Researcher: The target is an HNH nuclease domain-containing protein from Actinomycetes.

Target sequence: MDVSHKQIVDYWAAVEDESGLAVDWAEAHERCWRCGYRSRLERCHIIPDSLGGRASPDNLVLLCGRCHREAPNHAEPEYMWRWLRATCVPLYDTYWTIRGTAEFEVMFGRKPLECLLAAGIAVDELTDGFRAVLKDEFARAVIHFGEGRLNPSTIACIMAEAERKLAHHHGVTLPDEPVTRANQWMFGARS

Starting minibinder sequence: MRRRLLRELRRAYRAAREKARRLDRADRYANLVVIDLFSGEYAYSPDATAREIQRNIRVLRRLAR

The predicted pose of the binder on its target:
Amino acid sequence: MDVSHKQIVDYWAAVEDESGLAVDWAEAHERCWRCGYRSRLERCHIIPDSLGGRASPDNLVLLCGRCHREAPNHAEPEYMWRWLRATCVPLYDTYWTIRGTAEFEVMFGRKPLECLLAAGIAVDELTDGFRAVLKDEFARAVIHFGEGRLNPSTIACIMAEAERKLAHHHGVTLPDEPVTRANQWMFGARS
Amino acid sequence: MRRRLLRELRRAYRAAREKARRLDRADRYANLVVIDLFSGEYAYSPDATAREIQRNIRVLRRLAR
């Protein structure tokens, strides 16, 4: 019995938005319910087939292949919704830039533009300058997006190079201390 | 007031995203990175101030032009 994407969306839209997802129900048939990216969606069982889960709309969500492989495989159905609510993007189509920002924070131990904002440079000037440098950096990169081909570490490098150039332009010194497992803040939790 | 600002933020986000969808690859991703930095975390943080939300709205509206 093949349950269509439309049937799955219609079912969950009709029981009101229990999910807390950012994906609009109008686009839920074409966008992954976790990462929000337009892709070839797969039917993901909430309760797995091997554990007795039925192929019916009330036991299915729509995910891209990558998110489907990361989804909970567990008999308790509430874990699917907890995972979706906690890991979906707050505004869809930003999943890969959020992953890139997270990778930047791991690599550099700070948020992008944090030092420039702290230096008191106007937000409009920073956003215009950062966007312009990012455009140049993305133009130089061969980037494949969608369906798990996006590389968060490459986006983090593009952000870091753009920040470096922008900081140089503004005369702001960026931290140069390497982050390593021996001294990294990510394992020691900041207060 | 906060609910009104969040509705405004959501509208500005949608406009910025719609503009970004029409851009070529490099411009699109440059805009998406900036959209993320100024919309997601602050829009949903309980600690976000009205001033921060207003700033983010201004940035997103600028990206929508």

Modeller: All the structures and binding outcomes we discuss are computed predictions, not measurements.

Researcher: The first design has L37->V and Y42->F. Binder L37 rests against target P112, L113 and F130, while Y42 makes no consistent contact. Should we consider this a downgrade from the start?

Modeller: No, a predicted upgrade, and it becomes the working design. V37 keeps only target P112, F42 stays unengaged, and binder R28 gains a salt bridge to target E147. The smaller valine may let helix 2 settle better, but neither substitution is tested alone.

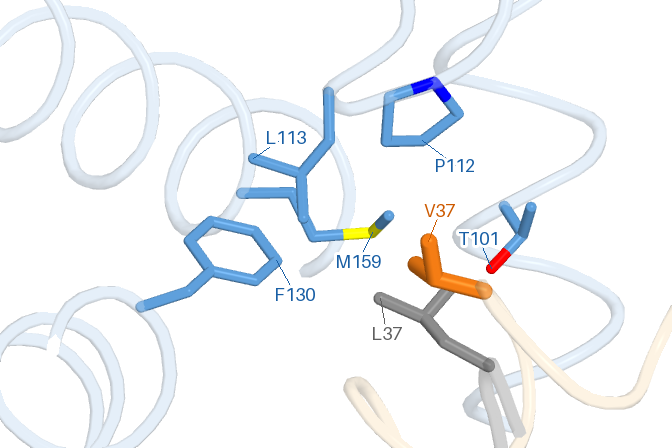
L37->V near target P112, L113 and F130, with the old side chain gray, the new one orange and target residues blue. The close-ups each come from a single predicted structure, whose polar contacts are dashed; a bond that most other predictions lack is treated as absent in the text.

Researcher: What happens to binding with A26->G and L32->V? In helix 2, A26 touches target K135, F138 and A139, and L32 touches target D93 and T97.

Modeller: Binding probably deteriorates sharply. Neither replacement holds a contact, and the binder shifts. Both side chains may be needed for their reach, and glycine can also loosen a helix.

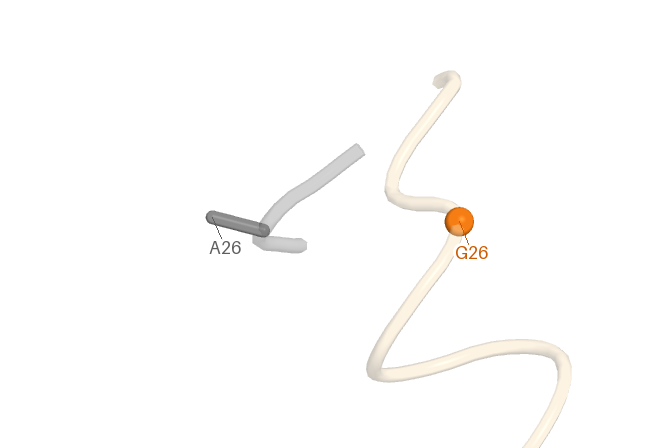
A26->G, with the old binder laid onto the new pose.

Researcher: What are V33->M and V34->Q likely to do? Binder V33 nestles among target T97, L134, F138 and M159, and V34 meets target R131.

Modeller: Likely diminish binding greatly. No reliable placement is predicted, so the new contacts are unknown. Longer side chains may fit this closely packed helix face poorly.

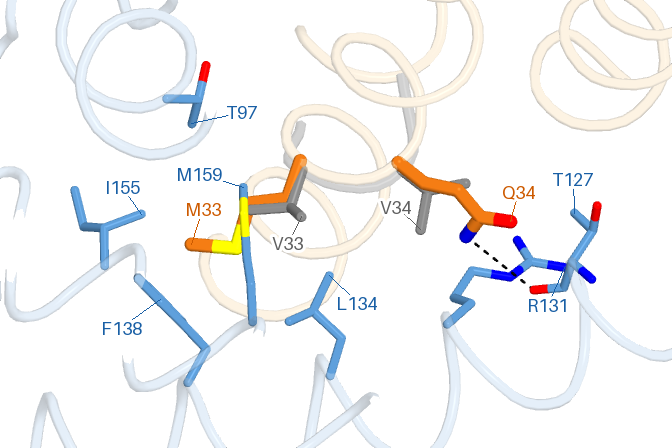
V33->M and V34->Q, with target T97, R131, L134, F138 and M159.

Researcher: Would R21->V with D36->L be a step backward? R21 in helix 1 lies near the similarly charged target R31, and D36 in helix 2 contacts target T97 and I98.

Modeller: Yes, predicted binding worsens. V21 only grazes target Y92, L36 keeps the same partners, and contacts with target L91 and T127 are lost elsewhere. Position 36 may prefer a polar group, though removing R21 could also matter.

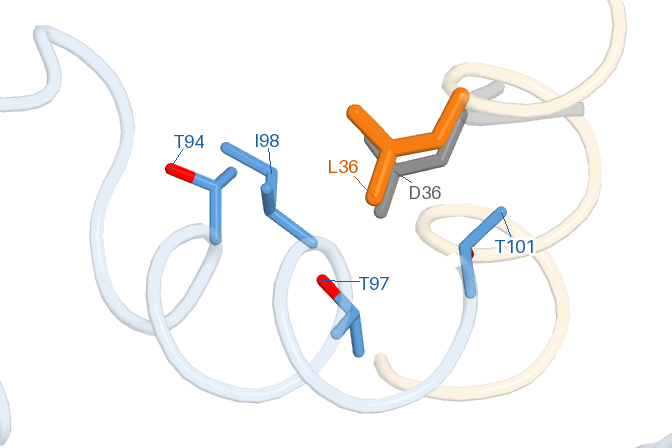
D36->L beside target T97, I98 and T101.

Researcher: Take R14->F, R21->K and Y29->T. Binder R14 has no regular partner, R21 is near target R31, and Y29 lies against target F138, E147 and L150. Is this a downgrade?

Modeller: Yes, a large predicted downgrade. F14 and K21 form no lasting contacts, T29 retains only target F138, and binder R28 loses its salt bridge. Reduced packing around position 29 may contribute.

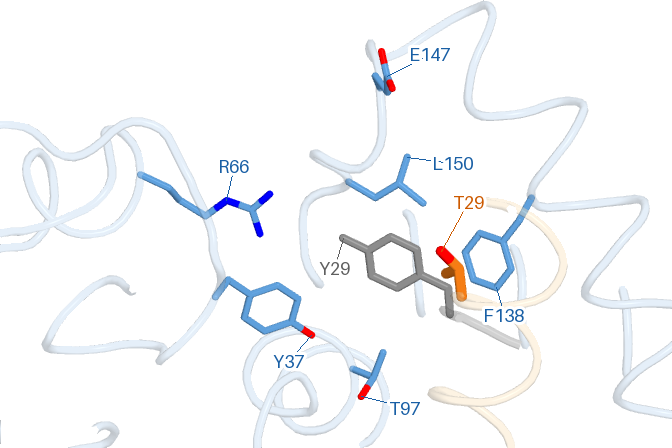
Y29->T near target F138, E147 and L150.

Researcher: What happens with A26->Y and V59->N? Binder A26 sits against target K135, F138 and A139, and V59 in helix 4 against target T127.

Modeller: Binding probably deteriorates badly, and no convincing complex emerges. Tyrosine may be too bulky for alanine's space, while asparagine gives up a nonpolar surface.

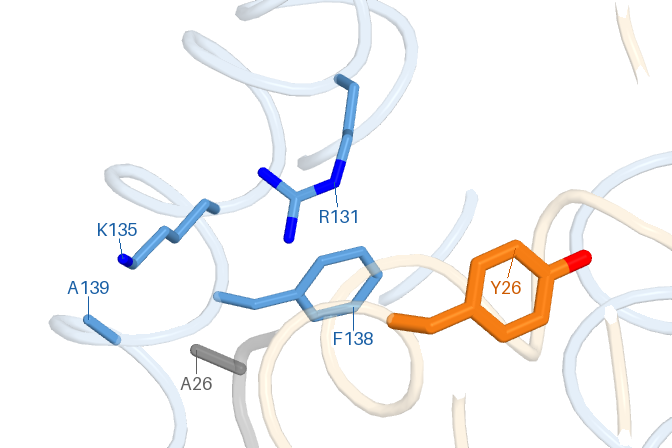
A26->Y near target K135, F138 and A139, with the variant laid onto the earlier design's pose.

Researcher: What are R21->N, N31->W and V33->N likely to do? Binder R21 neighbours target R31, binder N31 hydrogen-bonds to target R131, and V33 occupies the patch around target L134.

Modeller: Likely diminish predicted binding severely. N21 is unengaged, W31 touches target R131 without the hydrogen bond, and N33 loses target T97 and M159. A polar amide plausibly suits that largely hydrophobic patch poorly.

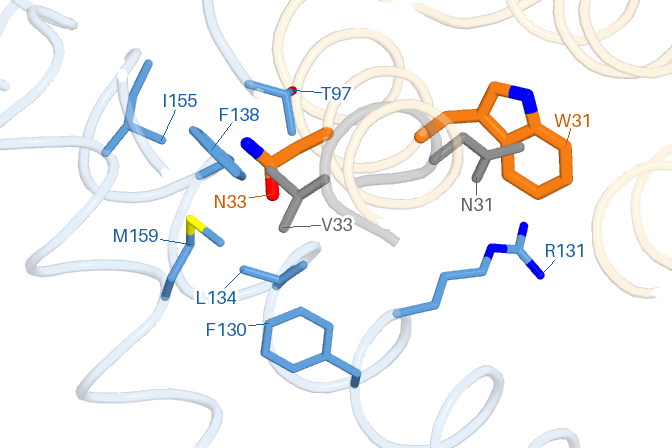
V33->N and N31->W, with target R131, L134, F138 and M159.

Researcher: Would R14->L, L32->M and R62->E be a step backward? Binder R14 is free, L32 meets target D93 and T97, and R62 touches target T127 and forms salt bridges with D124 and D128.

Modeller: Yes, modelled binding worsens greatly. L14 reaches target L91 and M32 meets target T94 and T97, but E62 disengages. Reversing the charge beside those aspartates probably outweighs the new packing.

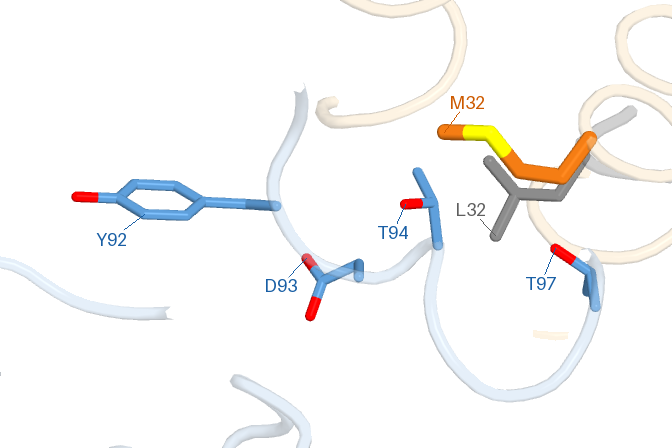
L32->M beside target D93, T94 and T97.

Researcher: Should R21->A, R28->S and V37->E count as a downgrade? Binder R21 is near target R31, R28 pairs with target E147, and V37 touches target P112.

Modeller: Yes, a steep predicted downgrade, with no dependable binding arrangement. Serine cannot keep the salt bridge, and glutamate may be costly at a nonpolar contact.

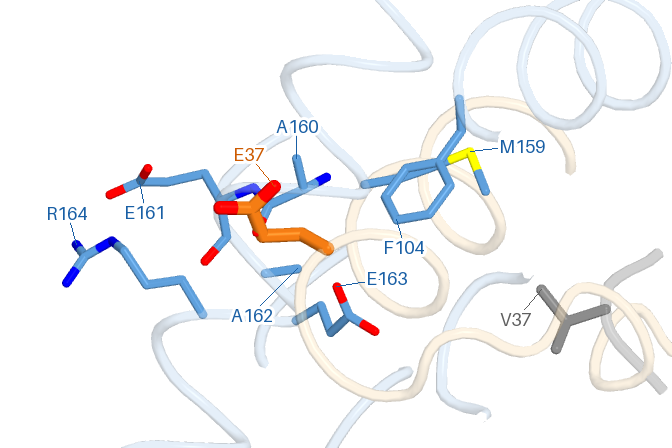
V37->E with target F104, M159 and E163, the variant laid onto the earlier design's pose.

Researcher: What happens when the binder carries R14->S and V34->F? R14 has no stable contact, and V34 leans on target R131.

Modeller: Binding probably falls a long way, and the binder's placement becomes uncertain. The ring may crowd a site suited to valine, though there are no contacts to confirm that.

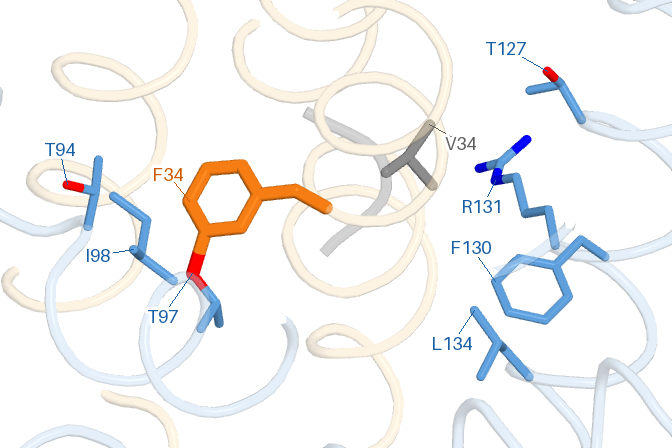
V34->F near target F130, R131 and L134.

Researcher: What are R17->L, L32->Q and L63->F likely to do? Binder R17 touches target L91, L32 touches target D93 and T97, and L63 touches target T127.

Modeller: Likely weaken predicted binding a great deal. L17 and Q32 keep those partners, and Q32 adds a hydrogen bond to target T94. However, F63 loses contact and binder R58 loses its salt bridge to target D124, suggesting that helix 4 sits less well.

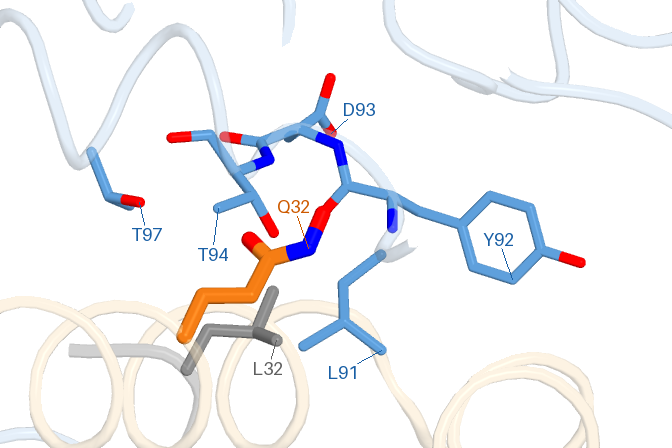
L32->Q beside target D93, T94 and T97.

Researcher: Would L32->I with D36->E set us back? Binder L32 lies on target D93 and T97, and D36 on target T97 and I98.

Modeller: No, the prediction is more like standing still, so the working design is unchanged. Both replacements keep their partners, presumably because each preserves the original chemistry.

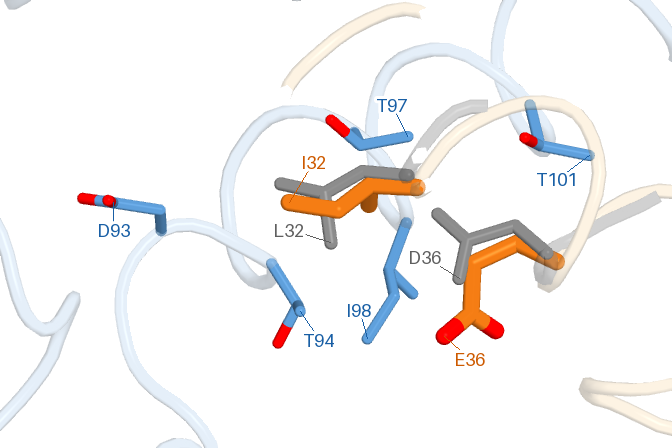
D36->E and L32->I, with target D93, T97 and I98.

Researcher: Is V33->F with R58->E a downgrade? Binder V33 contacts target T97, L134, F138 and M159, and R58 pairs with target D124.

Modeller: Yes, a major predicted downgrade. F33 additionally reaches target F145 and I155, but the binder shifts and loses packing elsewhere, while E58 puts negative charge beside target D124. Crowding and repulsion are both plausible causes.

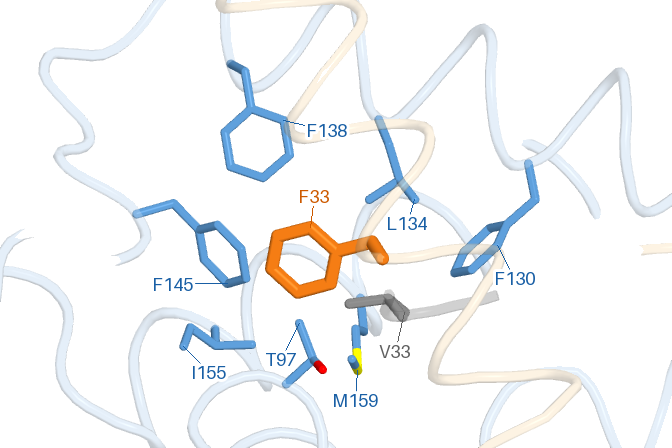
V33->F among target L134, F138, F145, I155 and M159.

Researcher: What happens with D27->W and Y29->R? Binder D27 forms salt bridges with target R131 and K135, and Y29 meets target F138, E147 and L150.

Modeller: Binding probably deteriorates drastically, with no trustworthy placement. Removing the acid that faces those basic residues may be part of the cost.

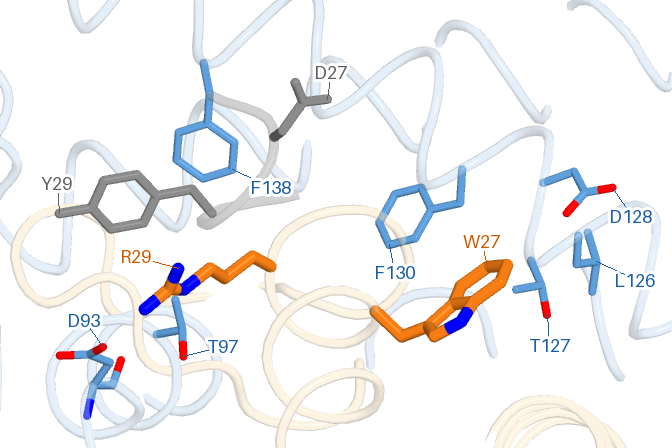
Y29->R and D27->W with target D93, T97, F130 and F138, the variant laid onto the earlier design's pose.

Researcher: What are R17->V, D27->E and D36->Q likely to do? Binder R17 touches target L91, D27 pairs with target R131 and K135, and D36 contacts target T97 and I98.

Modeller: Likely enhance binding, and on that prediction this becomes the working design. V17 meets target L91 and T94, E27 keeps the bridge to target K135, and Q36 lies against target I98 and T101. Binder R14 and R25 pick up target L91 and V142 respectively, while helix 4 sheds some packing. A better fit around target L91 may help, but the three substitutions cannot be separated.

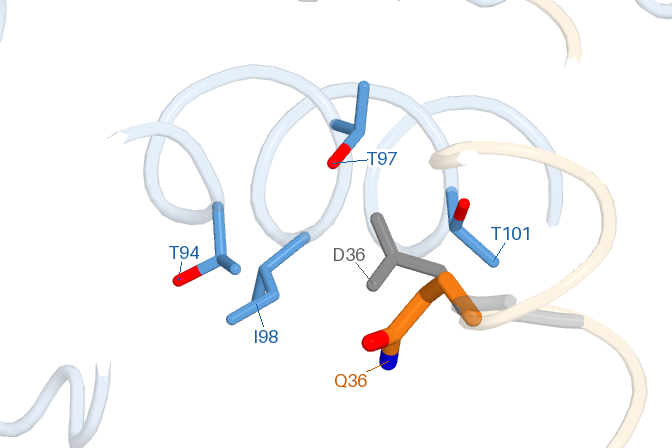
D36->Q beside target T97, I98 and T101.

Researcher: Would Y29->E with R55->E be a step backward? Binder Y29 now hydrogen-bonds to target R66 and E147 and also touches target T97, F138 and L150. Binder R55 rests on target V123.

Modeller: No, predicted binding roughly stands still, and neither substitution is kept. E29 retains only target F138, and E55 just brushes target V123. Binder V33 gains target F130, but the contacts don't really explain why the losses cost so little.

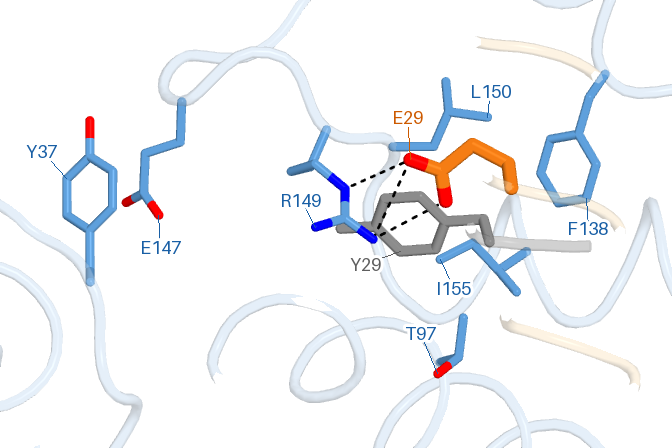
Y29->E near target F138, E147, R149 and L150.

Researcher: Which design comes out best overall?

Modeller: The one carrying R17->V, D27->E, D36->Q, L37->V and Y42->F. It is predicted to bind far better than the start, with a confidently modelled interface.

Final sequence: MRRRLLRELRRAYRAAVEKARRLDRAERYANLVVIQVFSGEFAYSPDATAREIQRNIRVLRRLAR

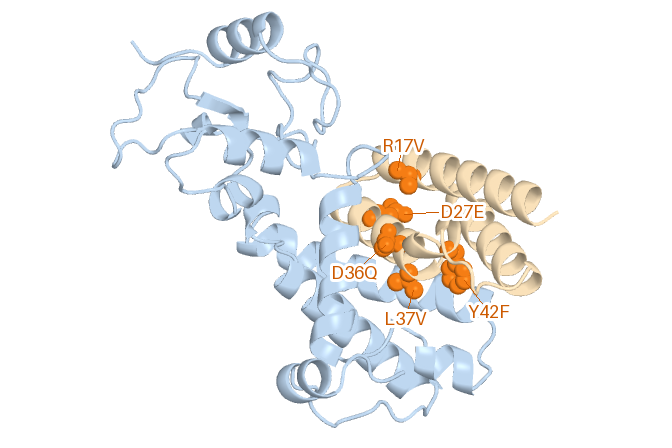
The whole final complex, with the target pale blue, the binder pale orange and side chains that differ from the start as orange spheres.

Researcher: What does this target want from a binder?

Modeller: Because substitutions come in groups, each preference is an inference. The predictions favor compact nonpolar residues along helix 2, the centre of the interface: A26 against target F138 and A139, V33 among target L134, F138 and M159, V34 at target R131, and V37 at target P112. Around them, they favor leucine or isoleucine at binder position 32, an acid at 27 facing target K135, and a polar side chain at 36. Binder Y29 makes broad contact but appears replaceable in at least one combination.

On the flanks, they favor Y13 and V17 from helix 1 against target L91, and positive R58 and R62 from helix 4 facing target D124 and D128. They disfavor designs that reverse those charges, add bulk at binder positions 26, 33 or 34, reduce 26 to glycine, or put polar or charged groups at 33, 34 or 37.